Interviewer: The target is methylated-DNA-[protein]-cysteine S-methyltransferase DNA binding domain-containing protein: MPRTDEAEHWFNAVYEAIQEVPLGSVTTYGHIAALLGYPKRARQVGVCLKHLPSNRTNAADQDDEHDERGEIYHHFHDDNVPWQRVVNSKGTISHRGPGSAQRQADALRHEGVEVSQDAMGDYYIDMHRYGWFPRRLPSEEGETDSEGEGEGEDGELFV

The starting nanobody is: AVQLQASGGGFVQPGGSLRLSCAASGFTIGVYDVGWFRQAPGKEREFVSSISWSGRTTNYADSVKGRFTISRDNSKNTVYLQMNSLRAEDTATYYCAKESLRLKRDGILYWGQGTQVTVSS

Backbone model:
């Protein structure tokens, strides 16, 4: 049974929000959740990142990309979602499996983010310097002001 | 850098057709519920049609049911409104809008710039 529409929407919204984190910046699981209106769902953001598909399954067999089921193609994947830019609230990198924390640290260093390591092997980032904590997503700015209307107009697209 | 742009308006005779486009740049439209609204001079902006992020659910105002079709093509980052059997009363500025990514719905819409549709003999 595939994900429910609500679960699928959550996964996609999390990935899109993470795509808006700028190069060379980091944010937290909790802040992504807050931007989506559910500030207590930091763990559920982590679940989304744990399940982020590899782009290898999209690119490996281009002749097989368009089978009748279409199930091997993933719009959001580890090359187009900057998963490395999401850290825990202390500014440390979570260990999610063998080598995972070092891979994230290396990805951040490639973007010019300084990642320190203590004697216990934990990676940490200066969140004062690199932290990104906007009140709203960049994609939710500007469009409301094109005709001088201020923020968006009240309305429900669906009940 | 992020924009939601409505286009495809113009002059058309009664009974004619137009296809409006709502194109996103700088973000992925496919995660948003999107709607079309219209405003004639001297009137309030009114709902025309909406489509869910997945494309599985659509709504239409009674005045356009059977004549207008909303669709989306996420590969082109665009939502469309196909308008058939156009009437003089369809003359308006048409706007597309997206609902916030906040999944706890707050009813706040974020608007693109409008495109003019004029239906006249």
């Amino acid at each position: 049974m595939p994900r429910t529409d609500e679960a699928e929407h959550w996964f996609n919204a999390v990935y899109e929000a993470i795509q808006e984190v700028p190069l060379g910046s980091v944010t937290t699981y909790g802040h992504i959740a807050a931007l989506l209106g559910y500030p207590k769902r930091a763990r559920q953001v982590g679940v989304c990142l744990k399940h982020l598909p590899s782009n290898r399954t999209n690119a490996a067999d281009q002749d097989d990309e368009h089978d009748e089921r279409g199930e091997i193609y993933h719009h959001f994947h580890d090359d187009n979602v900057p998963w490395q830019r999401v850290v825990n609230s202390k500014g440390t990198i979570s260990h999610r499996g063998p080598g995972s924390a070092q891979r994230q640290a290396d990805a951040l260093r490639h973007e010019g983010v300084e990642v320190s390591q203590d004697a216990m092997g934990d990676y940490y980032i200066d969140m004062h310097r690199y932290g990104w904590f906007p009140r709203r997503l960049p994609s939710e700015e500007g469009e409301t002001d094109s005709e001088g209307e201020g923020e968006g107009e009240d309305g429900e697209l669906f009940v | 850098a992020v924009q939601l742009q409505a286009s495809g308006g113009g002059f058309v005779q009664p009974g004619g057709s137009l296809r409006l486009s709502c194109a996103a740049s700088g973000f992925t439209i496919g995660v948003y519920d999107v709607g079309w609204f219209r405003q004639a001079p001297g009137k309030e902006r009114e709902f025309v049609s909406s489509i869910s992020w997945s494309g599985r659910t659509t709504n239409y105002a009674d005045s356009v049911k059977g004549r207008f079709t909303i669709s989306r093509d996420n590969s082109k980052n665009t939502v469309y409104l196909q308008m058939n059997s156009l009437r003089a009363e369809d003359t308006a500025t048409y706007y597309c809008a997206k609902e916030s990514l906040r999944l706890k719905r707050d009813g706040i819409l974020y608007w693109g710039q409008g495109t003019q549709v004029t239906v006249s003999s």

Designer: Every structure and effect here comes from computational prediction, not measurement.

Interviewer: Numbering each chain sequentially, does lysine in place of the binder's Arg105 weaken binding?

Designer: No, predicted binding is stronger, and this mutant becomes the incumbent. In CDR3, arginine rests against target Phe158, whereas lysine hardly reaches it. Binder Asn59 also loses its hydrogen bond to target Leu157's backbone. These losses don't explain the gain.

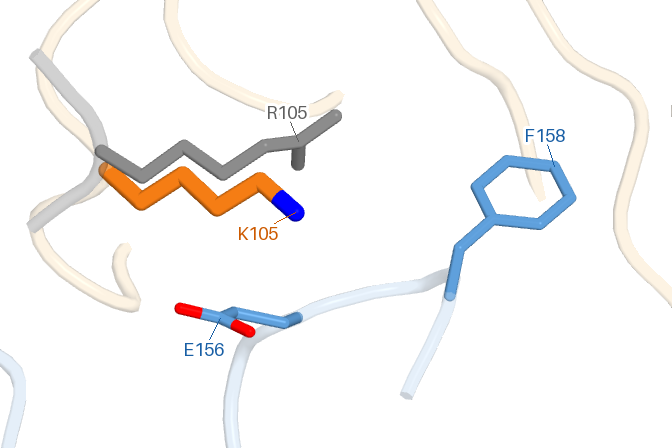
Lysine in place of Arg105 near target Glu156 and Phe158, with the old side chain gray, the new orange and the target blue. In every panel, a dashed line is a polar contact in that particular model; only those that persist from model to model count as bonds in the text.

Interviewer: Does a mutant with phenylalanine in place of Tyr32, tryptophan of Val34, valine of Leu109 and phenylalanine of Tyr110 at least match the incumbent?

Designer: No, its prediction falls far short, with no reliable pose. Phenylalanine lacks the hydroxyl of Tyr32, which hydrogen-bonds to target Ser139, and valine shortens a side chain touching target Gly155 and Leu157. Either could matter, but neither is isolated.

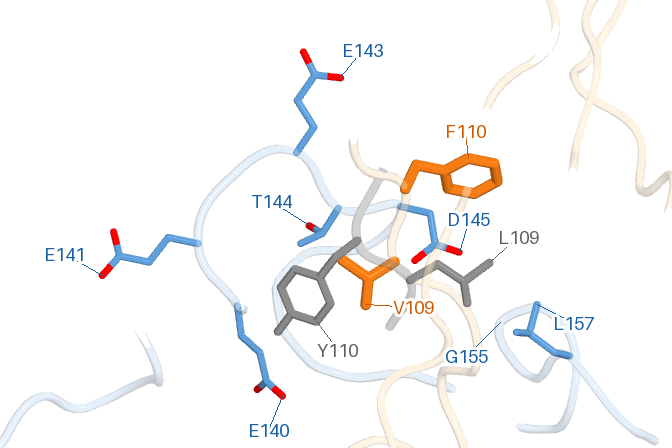
Valine and phenylalanine in place of Leu109 and Tyr110, overlaid on the earlier pose near target Glu140, Thr144 and Leu157.

Interviewer: Assess whether tyrosine in place of Asp33 damages binding.

Designer: It does; predicted binding suffers badly, leaving no dependable complex. This CDR1 aspartate lies against target Phe158, where a bulky ring may not fit.

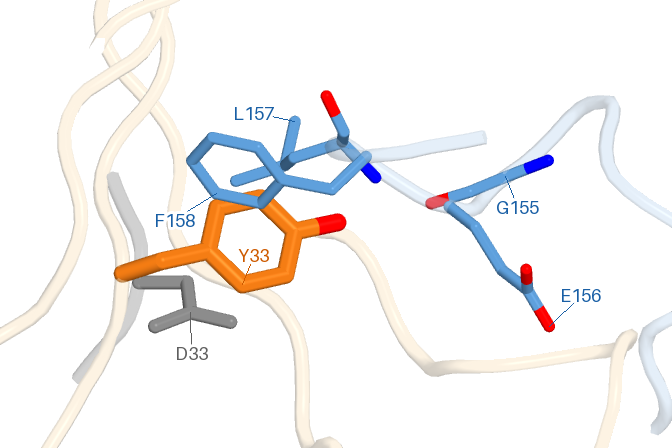
Tyrosine in place of Asp33, overlaid near target Leu157 and Phe158.

Interviewer: How would a mutant with tryptophan in place of Ser50, tyrosine of Ile51, arginine of Ser100 and glutamate of Tyr110 compare with the incumbent?

Designer: It is predicted to bind far worse, and its placement is uncertain. Binder Ser50 hydrogen-bonds to target Leu157's backbone, and Ser100 to target Glu140. Enlarging both serines could crowd those sites, though the other mutations may contribute.

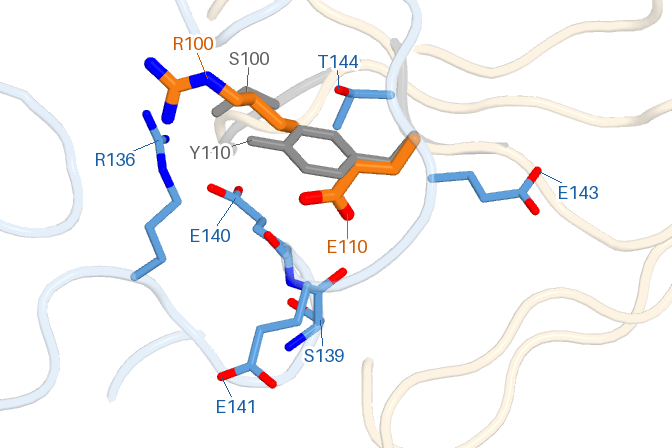
Glutamate and arginine in place of Tyr110 and Ser100, overlaid near target Ser139, Glu140 and Thr144.

Interviewer: Does proline in place of Gly35 make a weaker binder?

Designer: Yes, it is predicted to be much weaker, without a credible pose. The glycine only grazes target Leu157, so I suspect that proline distorts the binder's backbone.

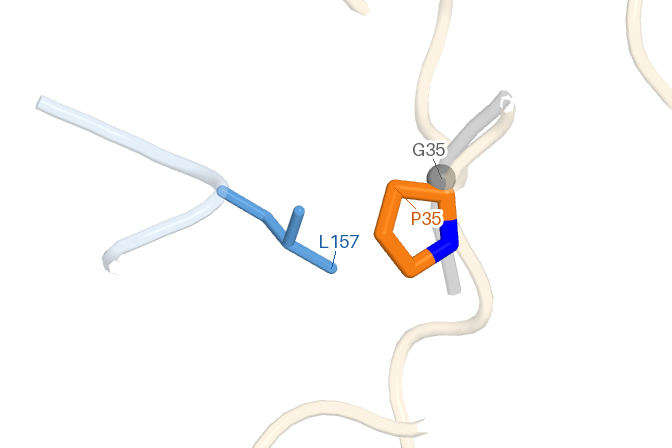
Proline in place of Gly35, overlaid near target Leu157.

Interviewer: I need something at least as good as the incumbent. Does proline in place of Val34 clear that bar?

Designer: No, its prediction misses widely and yields no trustworthy arrangement. Valine scarcely meets target Leu157, but proline removes a backbone hydrogen-bond donor, possibly unsettling the strand at the end of CDR1.

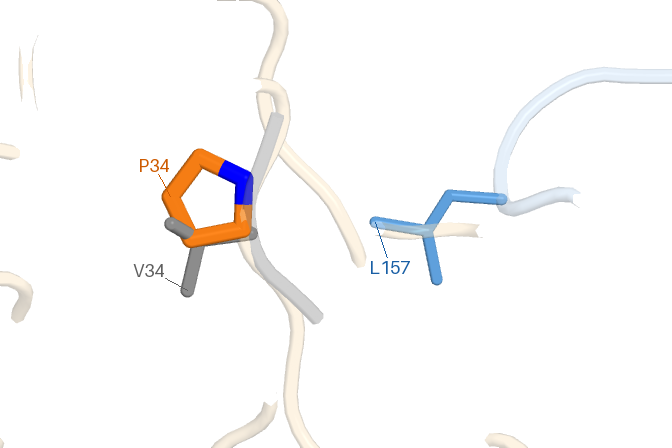
Proline in place of Val34, overlaid near target Leu157.

Interviewer: Is methionine in place of Thr57 damaging?

Designer: Yes, computed binding suffers severely, and the pose is unreliable. This CDR2 threonine sits against target Phe158, and a longer, more flexible chain may fit there poorly.

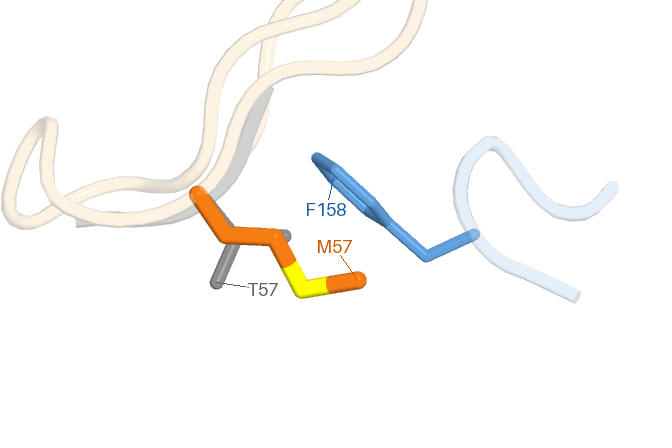
Methionine in place of Thr57, overlaid near target Phe158.

Interviewer: Would a mutant with threonine in place of Val31, glycine of Ser100, isoleucine of Leu101 and arginine of Lys105 bind better or worse?

Designer: Better, as modelled, so it becomes the incumbent. The pose shifts. Threonine resembles valine in shape but adds a hydroxyl, and now hydrogen-bonds to target Glu16 through both side chain and backbone. Binder Gly30 gains a backbone bond to that glutamate, while Thr28 loses its bonds there.

In CDR3, positions 100 and 101 lose their hydrogen bonds to target Glu140. Isoleucine still touches it but gives up leucine's contacts with target Ala13, Glu16 and Leu36, and the restored Arg105 meets target Phe158 again. The new bonds may drive the gain, but no single mutation can be credited.

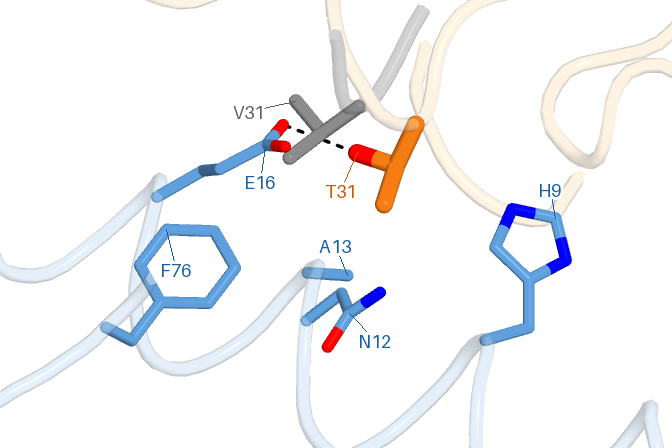
Threonine in place of Val31 near target His9, Asn12, Ala13 and Glu16.

Interviewer: Does leucine in place of Thr58 weaken binding?

Designer: Yes, greatly in the prediction, which offers no convincing pose. This CDR2 threonine only brushes target Phe158, so contacts don't account for the drop.

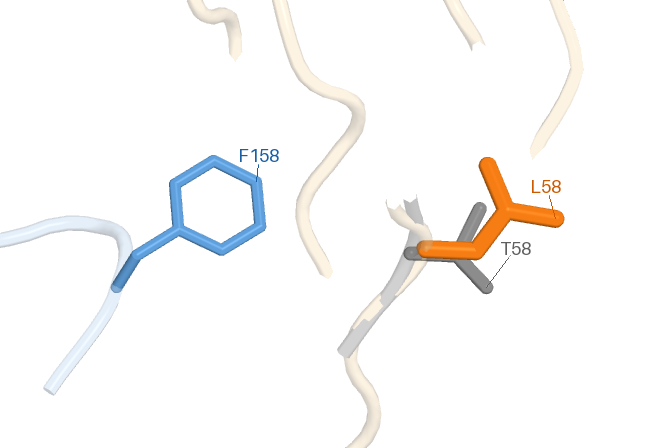
Leucine in place of Thr58, overlaid near target Phe158.

Interviewer: Does isoleucine in place of Gly30 keep up with the incumbent?

Designer: No, it is predicted to fall far behind. It keeps the backbone bond to target Glu16 and adds packing there and on target His75 and Phe76, but binder Tyr32 loses its hold on target Ser139 and Glu140. Perhaps CDR1 needs glycine's flexibility to engage both patches.

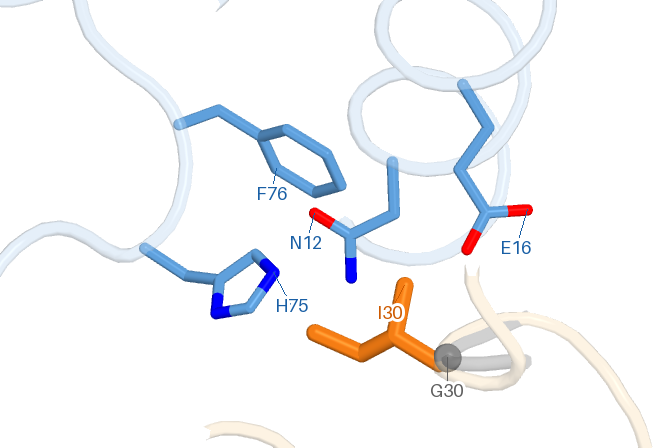
Isoleucine in place of Gly30 near target Glu16, His75 and Phe76.

Interviewer: Assess whether tyrosine in place of Thr31, methionine of Ile51, glutamine of Thr57 and asparagine of Tyr110 together harm binding.

Designer: They do; expected binding drops sharply, with no well-defined complex. Binder Thr31 fits against the target helix from His9 to Glu16, where tyrosine may be too large, and Tyr110 hydrogen-bonds to target Glu140's backbone. The individual effects can't be separated.

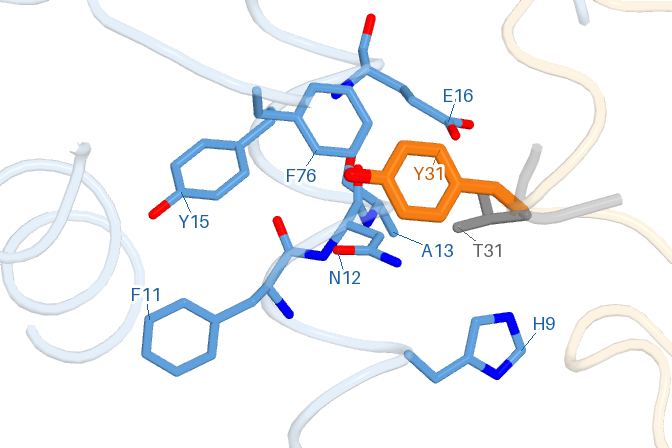
Tyrosine in place of Thr31, overlaid near target His9, Ala13 and Glu16.

Interviewer: How does the binder fare with isoleucine in place of Thr58, tyrosine of Leu103, and arginine of both Leu109 and Tyr110?

Designer: Much worse than the incumbent, as computed, and the new contacts are uncertain. Binder Leu103 nestles among target His9, Trp10, Ala13, Leu36 and Tyr38, while Leu109 touches target Leu157. Bulk or charge may suit these largely nonpolar spots poorly, though any of the mutations could be responsible.

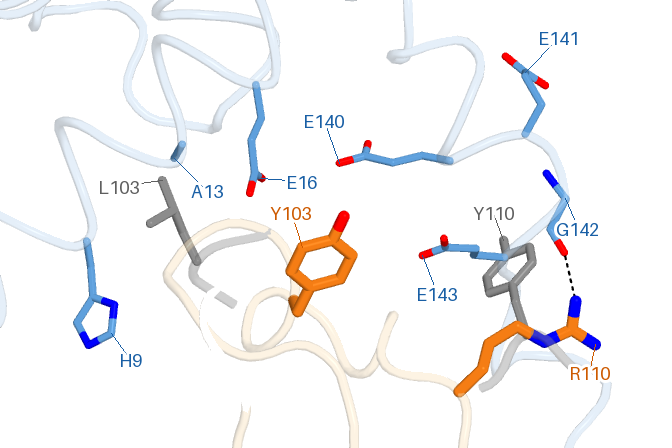
Arginine and tyrosine in place of Tyr110 and Leu103, with target His9, Ala13 and Glu140.

Interviewer: Does serine in place of Gly100 make a weaker binder?

Designer: No, a stronger one by prediction, and it becomes the incumbent. Glycine hardly touches target Glu140, and serine only skims it and Ser139. Direct contacts explain little; serine may steady CDR3 by restricting its backbone.

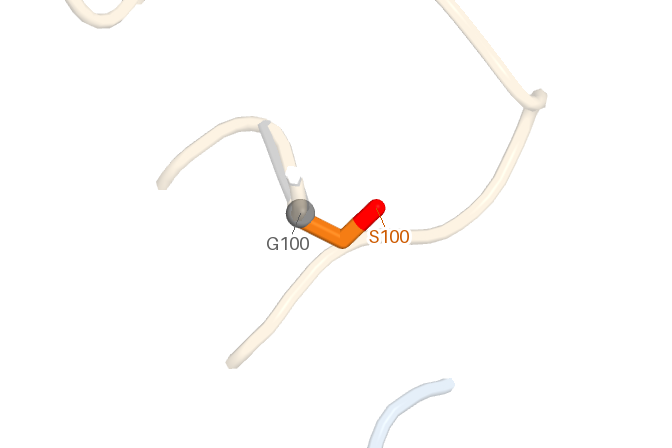
Serine in place of Gly100, with no target residue close enough to draw.

Interviewer: Does proline in place of Leu103 meet the incumbent's standard?

Designer: No, modelled binding falls well short, with no reliable placement. Proline probably can't fill leucine's niche by target Trp10, Leu36 and Tyr38, and it may bend CDR3.

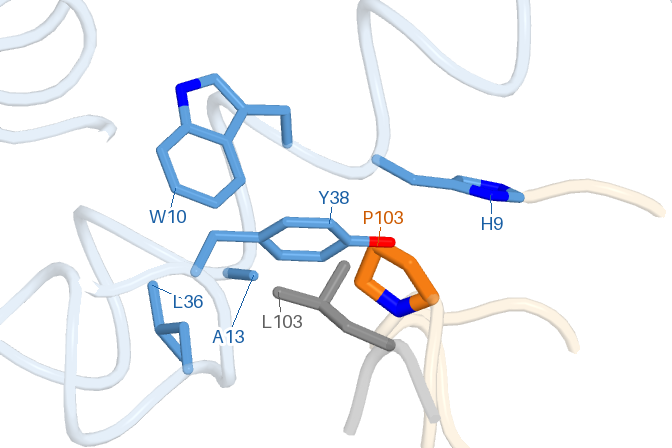
Proline in place of Leu103, with target Trp10, Leu36 and Tyr38.

Interviewer: Does tyrosine in place of Trp53 damage binding?

Designer: It does, heavily in the prediction, which leaves the pose unresolved. This CDR2 tryptophan lies against target Glu8 and His9 and hydrogen-bonds to the histidine. Tyrosine's smaller ring and differently placed donor may not reproduce that fit.

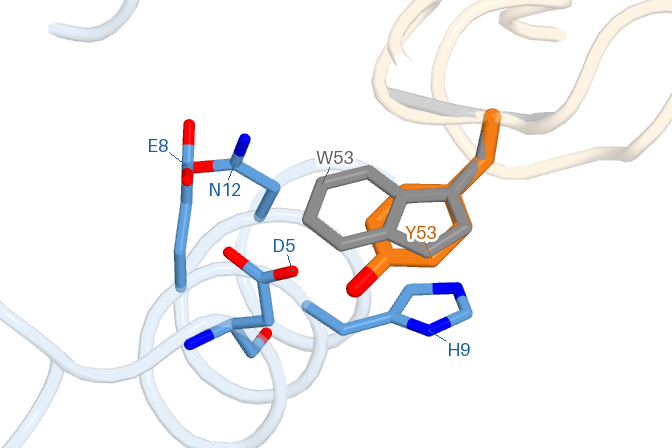
Tyrosine in place of Trp53, overlaid near target Glu8 and His9.

Interviewer: Which design is best overall?

Designer: The mutant with Ser100 restored: AVQLQASGGGFVQPGGSLRLSCAASGFTIGTYDVGWFRQAPGKEREFVSSISWSGRTTNYADSVKGRFTISRDNSKNTVYLQMNSLRAEDTATYYCAKESIRLKRDGILYWGQGTQVTVSS

It differs from the start only by threonine in place of Val31 and isoleucine in place of Leu101, yet its predicted binding is far better, with a confidently modelled interface.

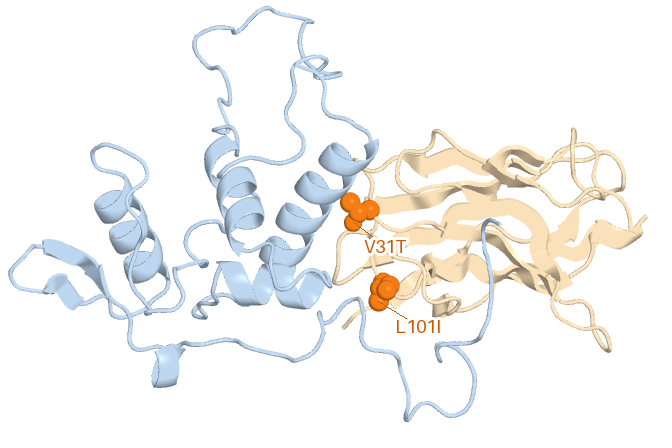
The final complex, with the target pale blue, the binder pale orange, and binder Thr31 and Ile101 as orange spheres.

Interviewer: What does this target want from a binder?

Designer: Against the target's helices, the predictions favor flexible Gly30, small, polar Thr31, aromatic Trp53 and hydrophobic Leu103. Binder Tyr32 and Tyr110 offer rings and hydrogen bonds to the target's loop around Glu140, while binder Arg102 forms salt bridges with target Glu16, Glu20 and Glu140. Around target Leu157 and Phe158, compact side chains at binder positions 33, 57 and possibly 50 appear preferable.

The predictions also favor keeping the binder's Thr58 and Ser100, and avoiding proline at 34, 35 and 103 or added bulk at 30, 33 and 57.